# A minibinder for Prevotella sigma-70, replacement by replacement

A lysine on one of the target's helices stands out at this site: the starting binder meets its charged tip with polar side chains and rests leucines against it. The target is RNA polymerase subunit sigma-70 from Prevotella, possibly a single domain of it, and the binder has 73 residues. All structures and binding outcomes here are computed, and none is measured.

Target sequence: MNREEFEHTFRSLYPQLVSYVRTMIANEDECHDIVGMAFEGVWKNLGKIDPASAKNYLYSSVNHLAINVLRKQQYHRQYIDHYKHMASEAVTDDTLREHEERLSAAMKVVDTLKEPTRTILVRCYIDGKQYKEVAEEMGVSISMIKKHIGKALKMLADFRQKMLKT

Starting binder: QKWSKPFMNAYLNGLAGQALAYLINPEAYSEEFRKDLKEMTEEALEAAEESEEDDEENEDNKELLEDILEVLD

This is the structural model for those sequences.
Amino acid sequence: MNREEFEHTFRSLYPQLVSYVRTMIANEDECHDIVGMAFEGVWKNLGKIDPASAKNYLYSSVNHLAINVLRKQQYHRQYIDHYKHMASEAVTDDTLREHEERLSAAMKVVDTLKEPTRTILVRCYIDGKQYKEVAEEMGVSISMIKKHIGKALKMLADFRQKMLKT
Amino acid sequence: QKWSKPFMNAYLNGLAGQALAYLINPEAYSEEFRKDLKEMTEEALEAAEESEEDDEENEDNKELLEDILEVLD
Repeated sequence: MNREEFEHTFRSLYPQLVSYVRTMIANEDECHDIVGMAFEGVWKNLGKIDPASAKNYLYSSVNHLAINVLRKQQYHRQYIDHYKHMASEAVTDDTLREHEERLSAAMKVVDTLKEPTRTILVRCYIDGKQYKEVAEEMGVSISMIKKHIGKALKMLADFRQKMLKT
Repeated sequence: QKWSKPFMNAYLNGLAGQALAYLINPEAYSEEFRKDLKEMTEEALEAAEESEEDDEENEDNKELLEDILEVLD
């Protein structure tokens, strides 16, 4: 990839990468830092990355970086609580409303699940807890956590497929 | 590449969470998002299949990764 191709890639992908990272990271400055680091990686490797591969490289890079940020924070919920405290000052109404709408939709679908699957999903993906923490809290193995998540994915996919037929 | 257990668990947690978010509200995500999530899931599955550790945790990882891939198809 040359410099002109990099600038085109940056302009075309930067906004959607930031939107993608917002689904995982509540702090706006951290979202931009993560996306910036991914593009820095592309810049340092221009000779090895062509324009057709750049998107896959960028999404893989931001996913790895976001997972590392989440791991270092220990608790996604602590981060969400901090973000909510700042929301009246730093976050646009559209950004906050979009996040709340996703949480509301997730809760509605999750409420149709049977226990313990429902509690596992809420603690992992709404409360932002790691598998080990949820396993300890519920007195089950990490293996059981992963099996229930897989079951939930299949059930939600089937539910979604039925809704699309209407 | 050899992935540590803590990294694989965090990566898998992220992938499963994104797959769930996509299923619940696919209109919030592009077709490119779905394809990229699929490719990231395939990368993690390849890493799990290449692991020299053939234990219960690695088998659980493979099963969940395969479930994610089926959902993204």

That lysine is target K146, which hydrogen-bonds with binder N9 and N61 and forms a salt bridge with E57. Nearby, the binder's first and third helices cover a largely nonpolar surface that includes target Y125, I149, L153 and L156.

## I24->M, A28->G, E32->K

Binder I24 lies against target A106, while A28 and E32 make no steady contact. The prediction for this mutant is no change in binding. The pose shifts, the methionine reaches target L156 as well as A106, and G28 grazes target H85. One nonpolar side chain seems able to stand in for another here. The starting design stays.

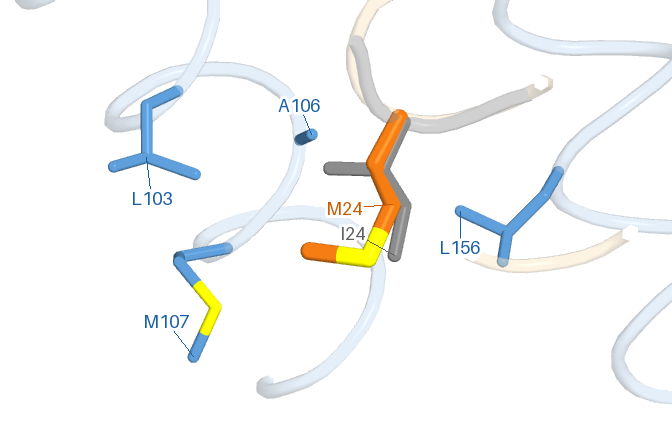
I24->M near target A106 and L156, with the old side chain gray, the new one orange and target residues blue. Throughout, dashed lines are the polar contacts of just the one model drawn; the discussion ignores those that don't recur across predictions.

## W3->L, L20->A

Binder W3, in the opening loop, has no steady partner, and L20 in the first helix rests on target Y125 and L153. This mutant's predicted engagement with the target intensifies. L3 brushes target S53, A20 lightly touches L153 and L156, and binder V71 gains target A157 in a shifted pose. A smaller residue at 20 may let the helices settle differently, though L3 could also contribute. Both replacements carry forward.

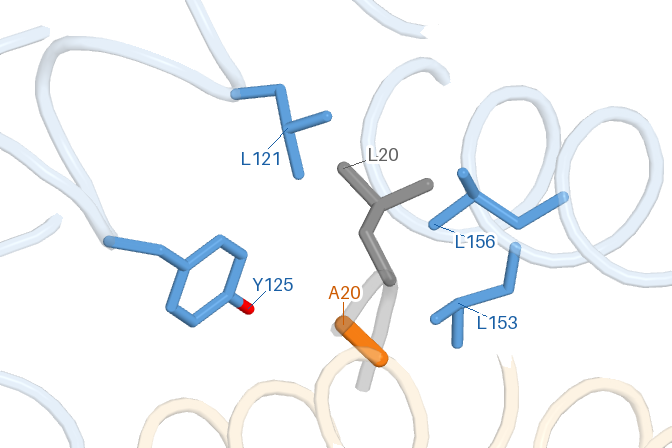
L20->A beside target L121, Y125, L153 and L156.

## Y29->W, I68->N

Binder Y29, in a loop, leans on target Y20, and I68 in the third helix just reaches L153. The resulting mutant is predicted to bind far more loosely than the best design so far. No reliable pose emerges. Asparagine may disrupt nonpolar packing around the third helix, or tryptophan may be too bulky. Neither is kept.

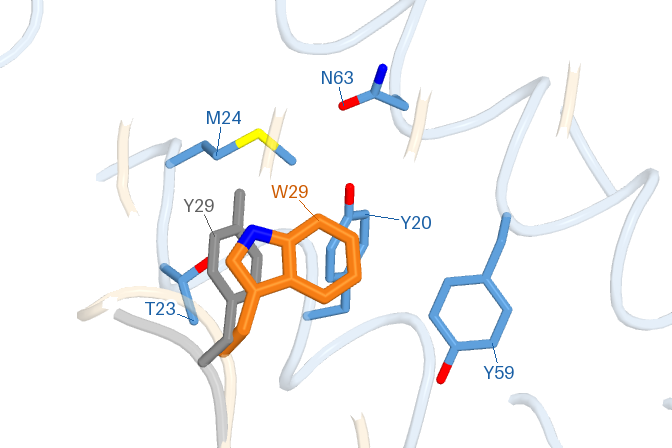
Y29->W laid onto the earlier pose, near target Y20, T23 and M24.

## F7->M, D67->F

Binder F7 sits against target S53, while D67 touches G150 and forms a salt bridge with K154. The mutant's computed affinity trails that of the best design so far. M7 only skims target M24 and L70. F67 still touches G150 and K154 but cannot pair with the lysine's charge, a plausible cost. Both are dropped.

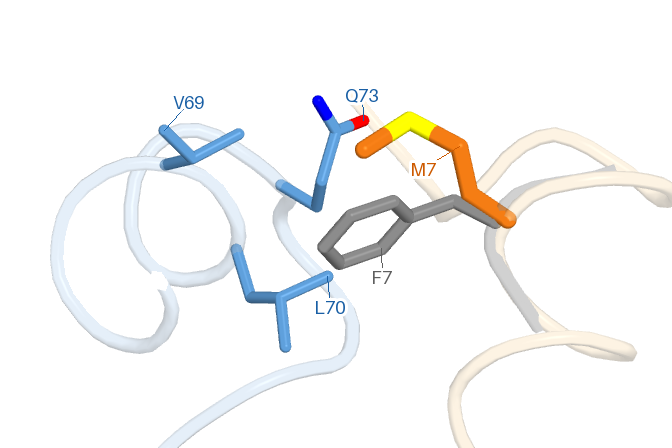
F7->M near target V69, L70 and Q73.

## N13->M, A16->R, G17->L

In the first helix, binder N13 contacts target Y125 and Y131, A16 grazes those tyrosines plus I149 and L153, and G17 grazes Y125. Once these replacements are made, the modelled interaction is severely undermined. The binder has no dependable placement. Larger residues at 16 and 17 probably crowd a close approach, and arginine brings charge to a greasy patch. None is kept.

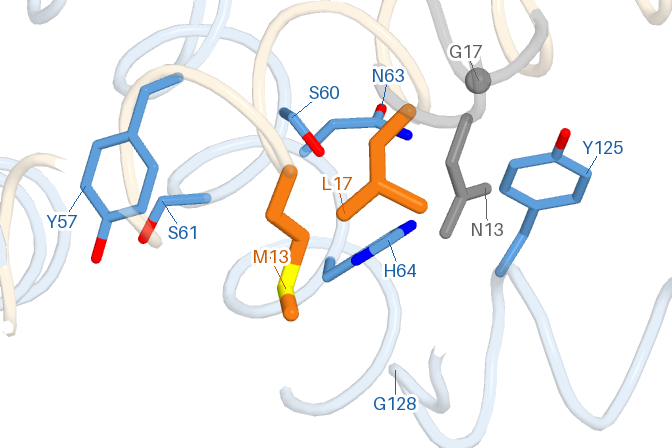
N13->M and G17->L laid onto the earlier pose, near target S60, H64, Y125 and G128.

## L23->F, F33->Y

Binder L23 nestles among target L153, L156 and A157, and F33 in the second helix touches target Y20. The thing to know about this pair is that it greatly weakens the predicted interaction. No pose can be trusted. A rigid ring may not fit where leucine does, although the added hydroxyl at 33 could also matter. The pair is discarded.

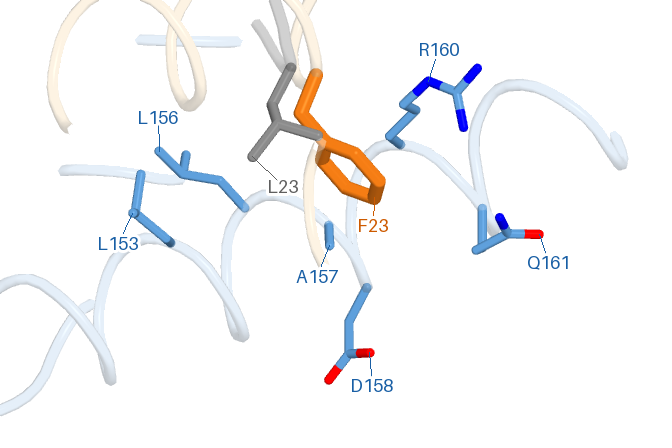
L23->F laid onto the earlier pose, among target L153, L156, A157 and R160.

## N13->V, G14->Y, L64->H

Binder N13 lies against target Y125 and Y131, G14 skims N56 and S60, and L64 covers K146 and I149. The prediction: a worse binder. H64 adds hydrogen bonds to target Y131 and the K146 backbone, but V13 loses Y125 and the backbone bond to Y131, Y14 finds no partner, and binder N9 releases K146. The new polar bonds apparently do not repay the losses, and the mutant is set aside.

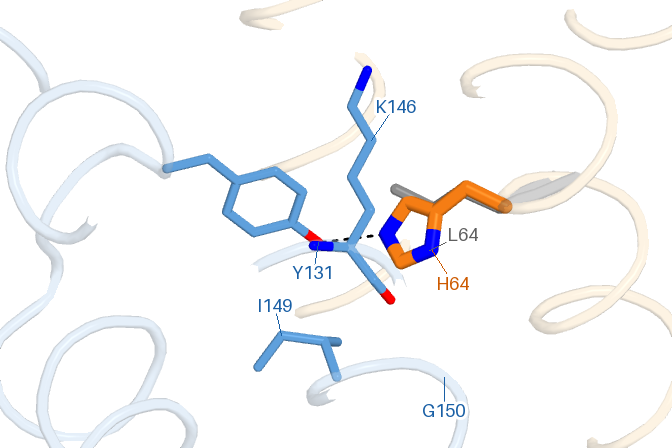
L64->H beside target Y131, K146, I149 and G150.

## Q1->S, N13->R, E32->Q

Binder Q1 hydrogen-bonds to target D50, N13 sits by Y125 and Y131, and E32 is free. Engagement with the target likely intensifies in this model. R13 keeps both tyrosines and hydrogen-bonds to the backbone of target R22, C124 and K129. S1 loses its contact, and Q32 meets target H85. Arginine's reach and its hydrogen-bond donors suit exposed backbone carbonyls, making it the likeliest contributor, though it is not tested alone. All three carry forward.

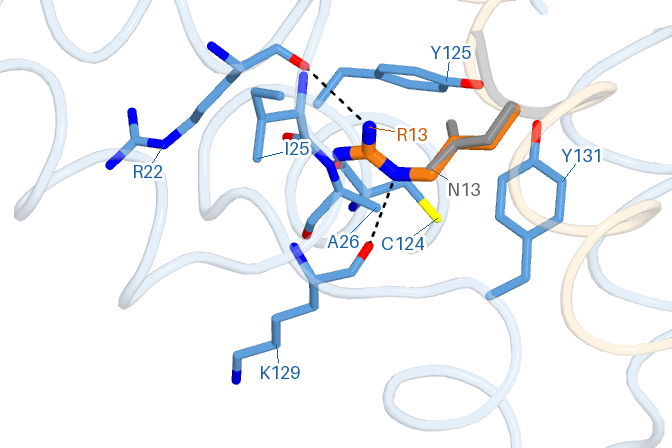
N13->R among target R22, C124, Y125, K129 and Y131.

## Y11->E, E53->D, E57->D

Binder Y11 now rests on target Y79, E53 is free, and E57 forms a salt bridge with K146. This mutant is predicted to bind more tightly than the best design so far. Yet E11 and D53 have no steady partners, D57 only grazes K146, and binder N9 loses its bond to that lysine as the pose shifts. The contacts do not explain the gain. All three are kept.

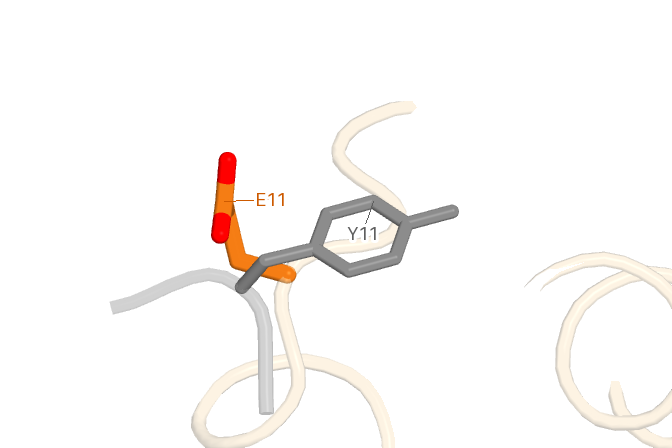
Y11->E, with no target residue close enough to draw.

## G14->K, A47->E

Neither binder G14 in the first helix nor A47 in the second has a steady contact. Predicted affinity falls below that of the best design so far. K14 touches target A26 and hydrogen-bonds to Y75, while E47 stays free. The pose shifts, so the added contacts may come at the expense of overall fit. Neither is kept.

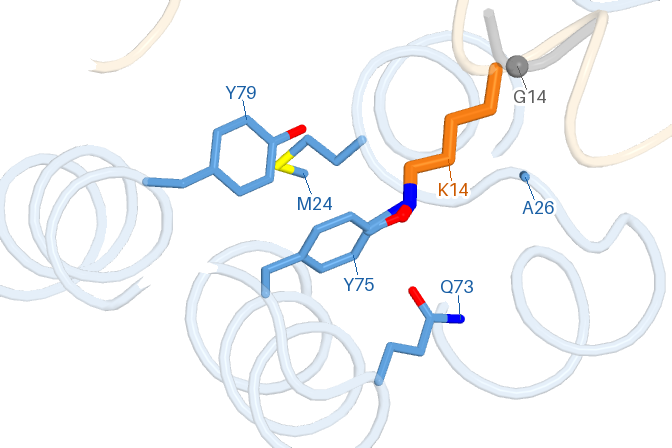
G14->K near target A26, Y75 and Y79.

## G14->K, K38->I, A47->E

The same pair returns with a replacement at binder K38, which also has no steady partner. With these changes, the modelled interaction is undermined. K14 now rests on target Y79, I38 and E47 remain free, and binder A19 leaves target L153. That loss suggests a displaced first helix. The mutant is dropped.

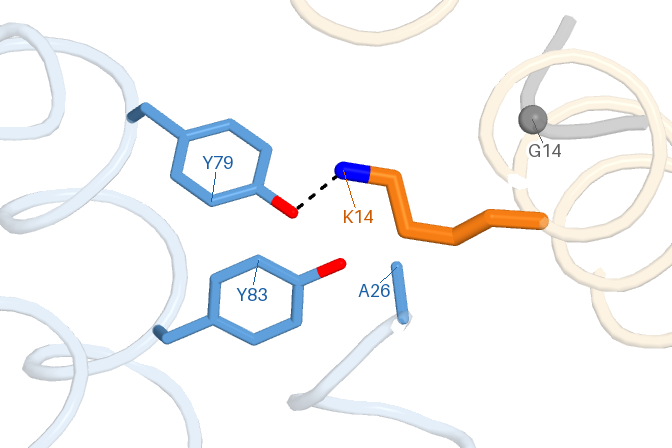
G14->K near target A26, Y79 and Y83.

## M8->R, A20->W, I24->V

Binder M8 touches target Q73, A20 grazes L121, L153 and L156, and I24 contacts A106, V110 and L156. This set weakens the predicted interaction. W20 reaches widely, including target V110, L121 and Y125, but V24 loses V110 and L156, and R8 loses Q73. Tryptophan may fill space at its neighbor's expense, consistent with the earlier gain when position 20 shrinks. None is kept.

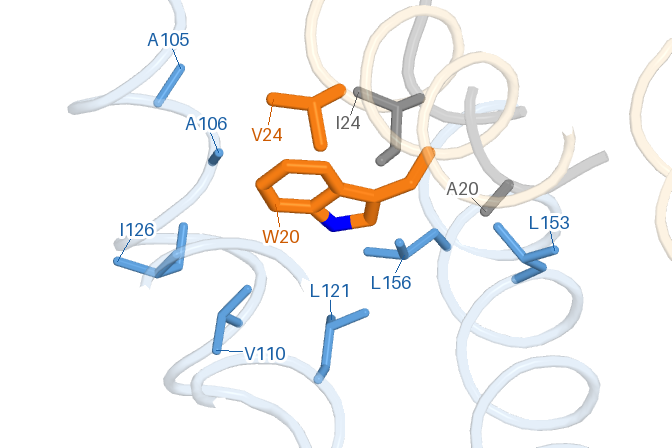
A20->W and I24->V among target A106, V110, L121 and L156.

## F7->Q, I24->Q, Y29->M

Binder F7 now lies on target Y79, I24 occupies the patch at A106, V110 and L156, and Y29 is free. The computed verdict is a worse binder. Q7 and M29 have no steady contact, Q24 retains only A106, and binder A19 and L23 both leave target L153. Polar glutamine probably suits these nonpolar contacts poorly. The mutant is dropped.

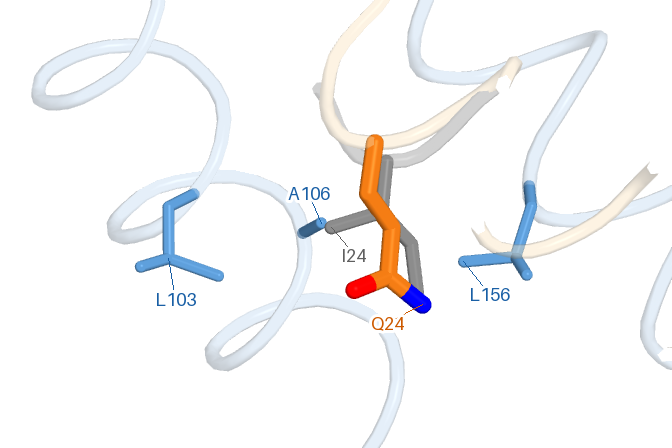
I24->Q near target L103, A106 and L156.

## F7->Y, P26->M, A28->I

These are all loop positions: binder F7 touches target Y79, P26 touches R160, and A28 is free. Predicted engagement fades. Y7 moves to target H76, M26 loses R160, and I28 brushes K55 and H99. Proline's rigidity may help hold the turn after the first helix, though its role is not isolated. None carries forward.

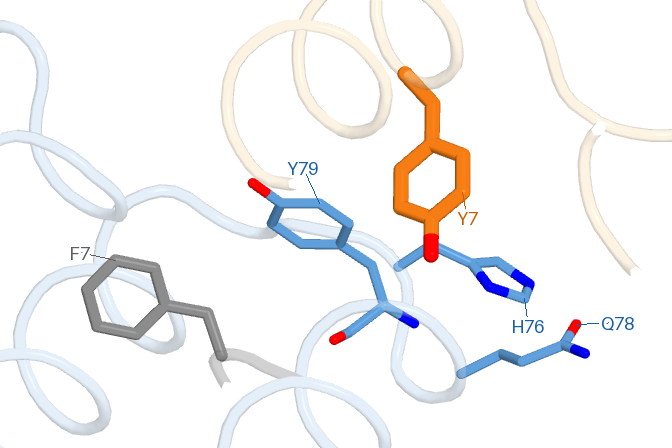
F7->Y near target H76, Q78 and Y79.

## L3->M, F7->V, A16->F

Binder L3 and F7 share target Y79, and A16 lightly touches Y125, Y131, I149 and L153. The mutant is predicted to be a much looser binder than the best design so far. M3 moves to target H76 and V7 loses contact. F16 presses against target L121, Y125, I149 and L153, while binder R13 loses its backbone bond to Y125, A19 leaves L153 and L64 leaves K146. The ring seems to wedge the surfaces apart. All three are discarded.

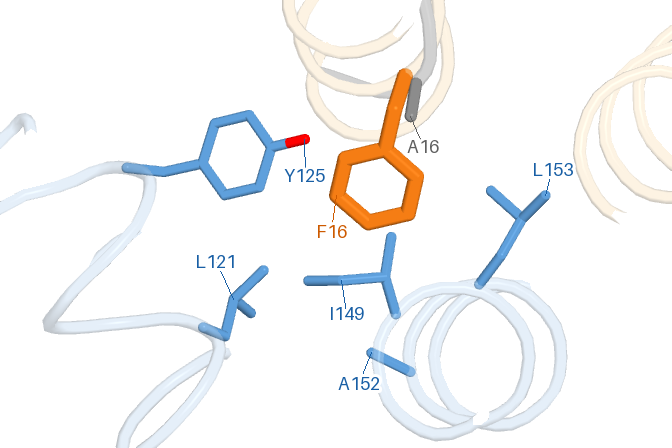
A16->F among target L121, Y125, I149 and L153.

## L3->N, I24->V, D67->Y

Binder L3 touches target Y79, I24 spans A106, V110 and L156, and D67 pairs with K154. Expected affinity trails that of the best design so far. N3 has no partner, V24 loses V110, and Y67 keeps only G150. As with F67, an aromatic ring cannot supply the salt bridge, which probably adds to the nonpolar losses. None is kept.

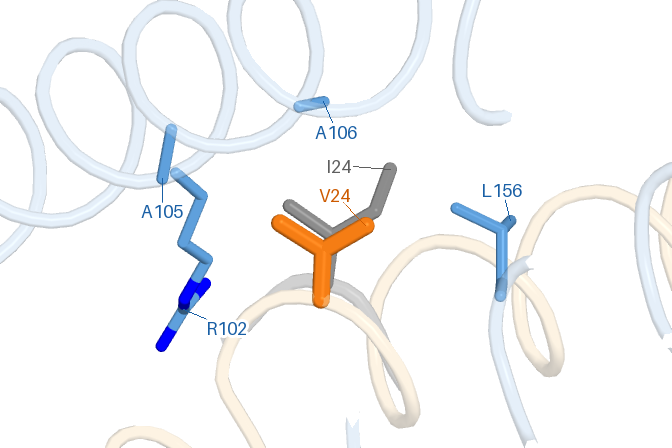
I24->V near target A105, A106 and L156.

## G14->K, E59->Q

Binder G14 and E59, the latter in the third helix, have no steady contacts. Once both are replaced, the predicted interaction is weakened. Neither new residue finds a partner, and binder R13 gains target Q130 in a shifted pose. The contacts offer no explanation, though every mutant carrying K14 fares worse. The pair is dropped.

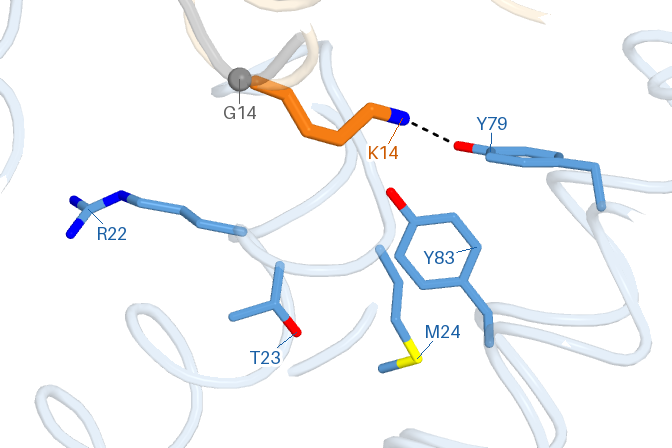
G14->K near target R22, T23, M24 and Y79.

## The resulting design

The best design overall carries Q1->S, W3->L, Y11->E, N13->R, L20->A, E32->Q, E53->D and E57->D. It is predicted to bind far better than the start, with a confidently modelled interface.

Final binder: SKLSKPFMNAELRGLAGQAAAYLINPEAYSEQFRKDLKEMTEEALEAAEESEDDDEDNEDNKELLEDILEVLD

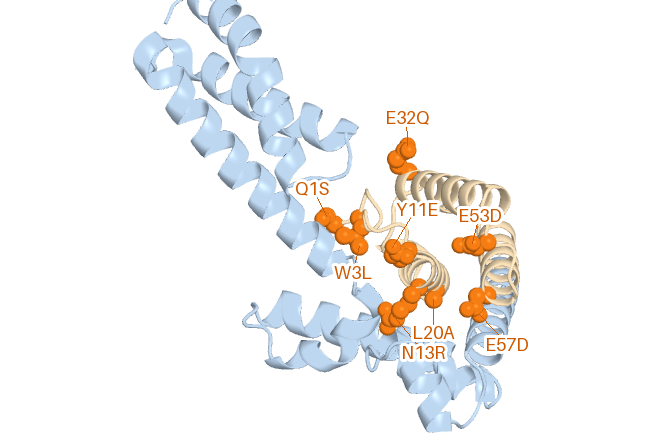
The final complex, with the target pale blue, the binder pale orange and side chains that differ from the start as orange spheres.

## What this target wants

The predictions favor a close-fitting nonpolar center. Binder A19, L23, I24, L64 and V71 cover target A106, V110, I149, L153, L156 and A157, with small residues at binder 16, 17 and 20 apparently leaving room for a close approach. Around that center, they favor binder R13 reaching the backbone of target C124 and K129, D60 bonding to S143, N61 bonding to K146, and an acidic residue at 67 facing K154. In the loops, binder L3 and F7 lie on target Y79, M8 on Q73, and P26 on R160.

The modelled outcomes argue against bulk at binder 14, 16, 20 and 23, valine or glutamine at 24, aromatics at 67, and giving up F7. Each warning rests on mutants with several replacements, so no single cause is proven. Added contacts alone are a poor guide: F16 and W20 both touch the target extensively, in mutants predicted to bind less well.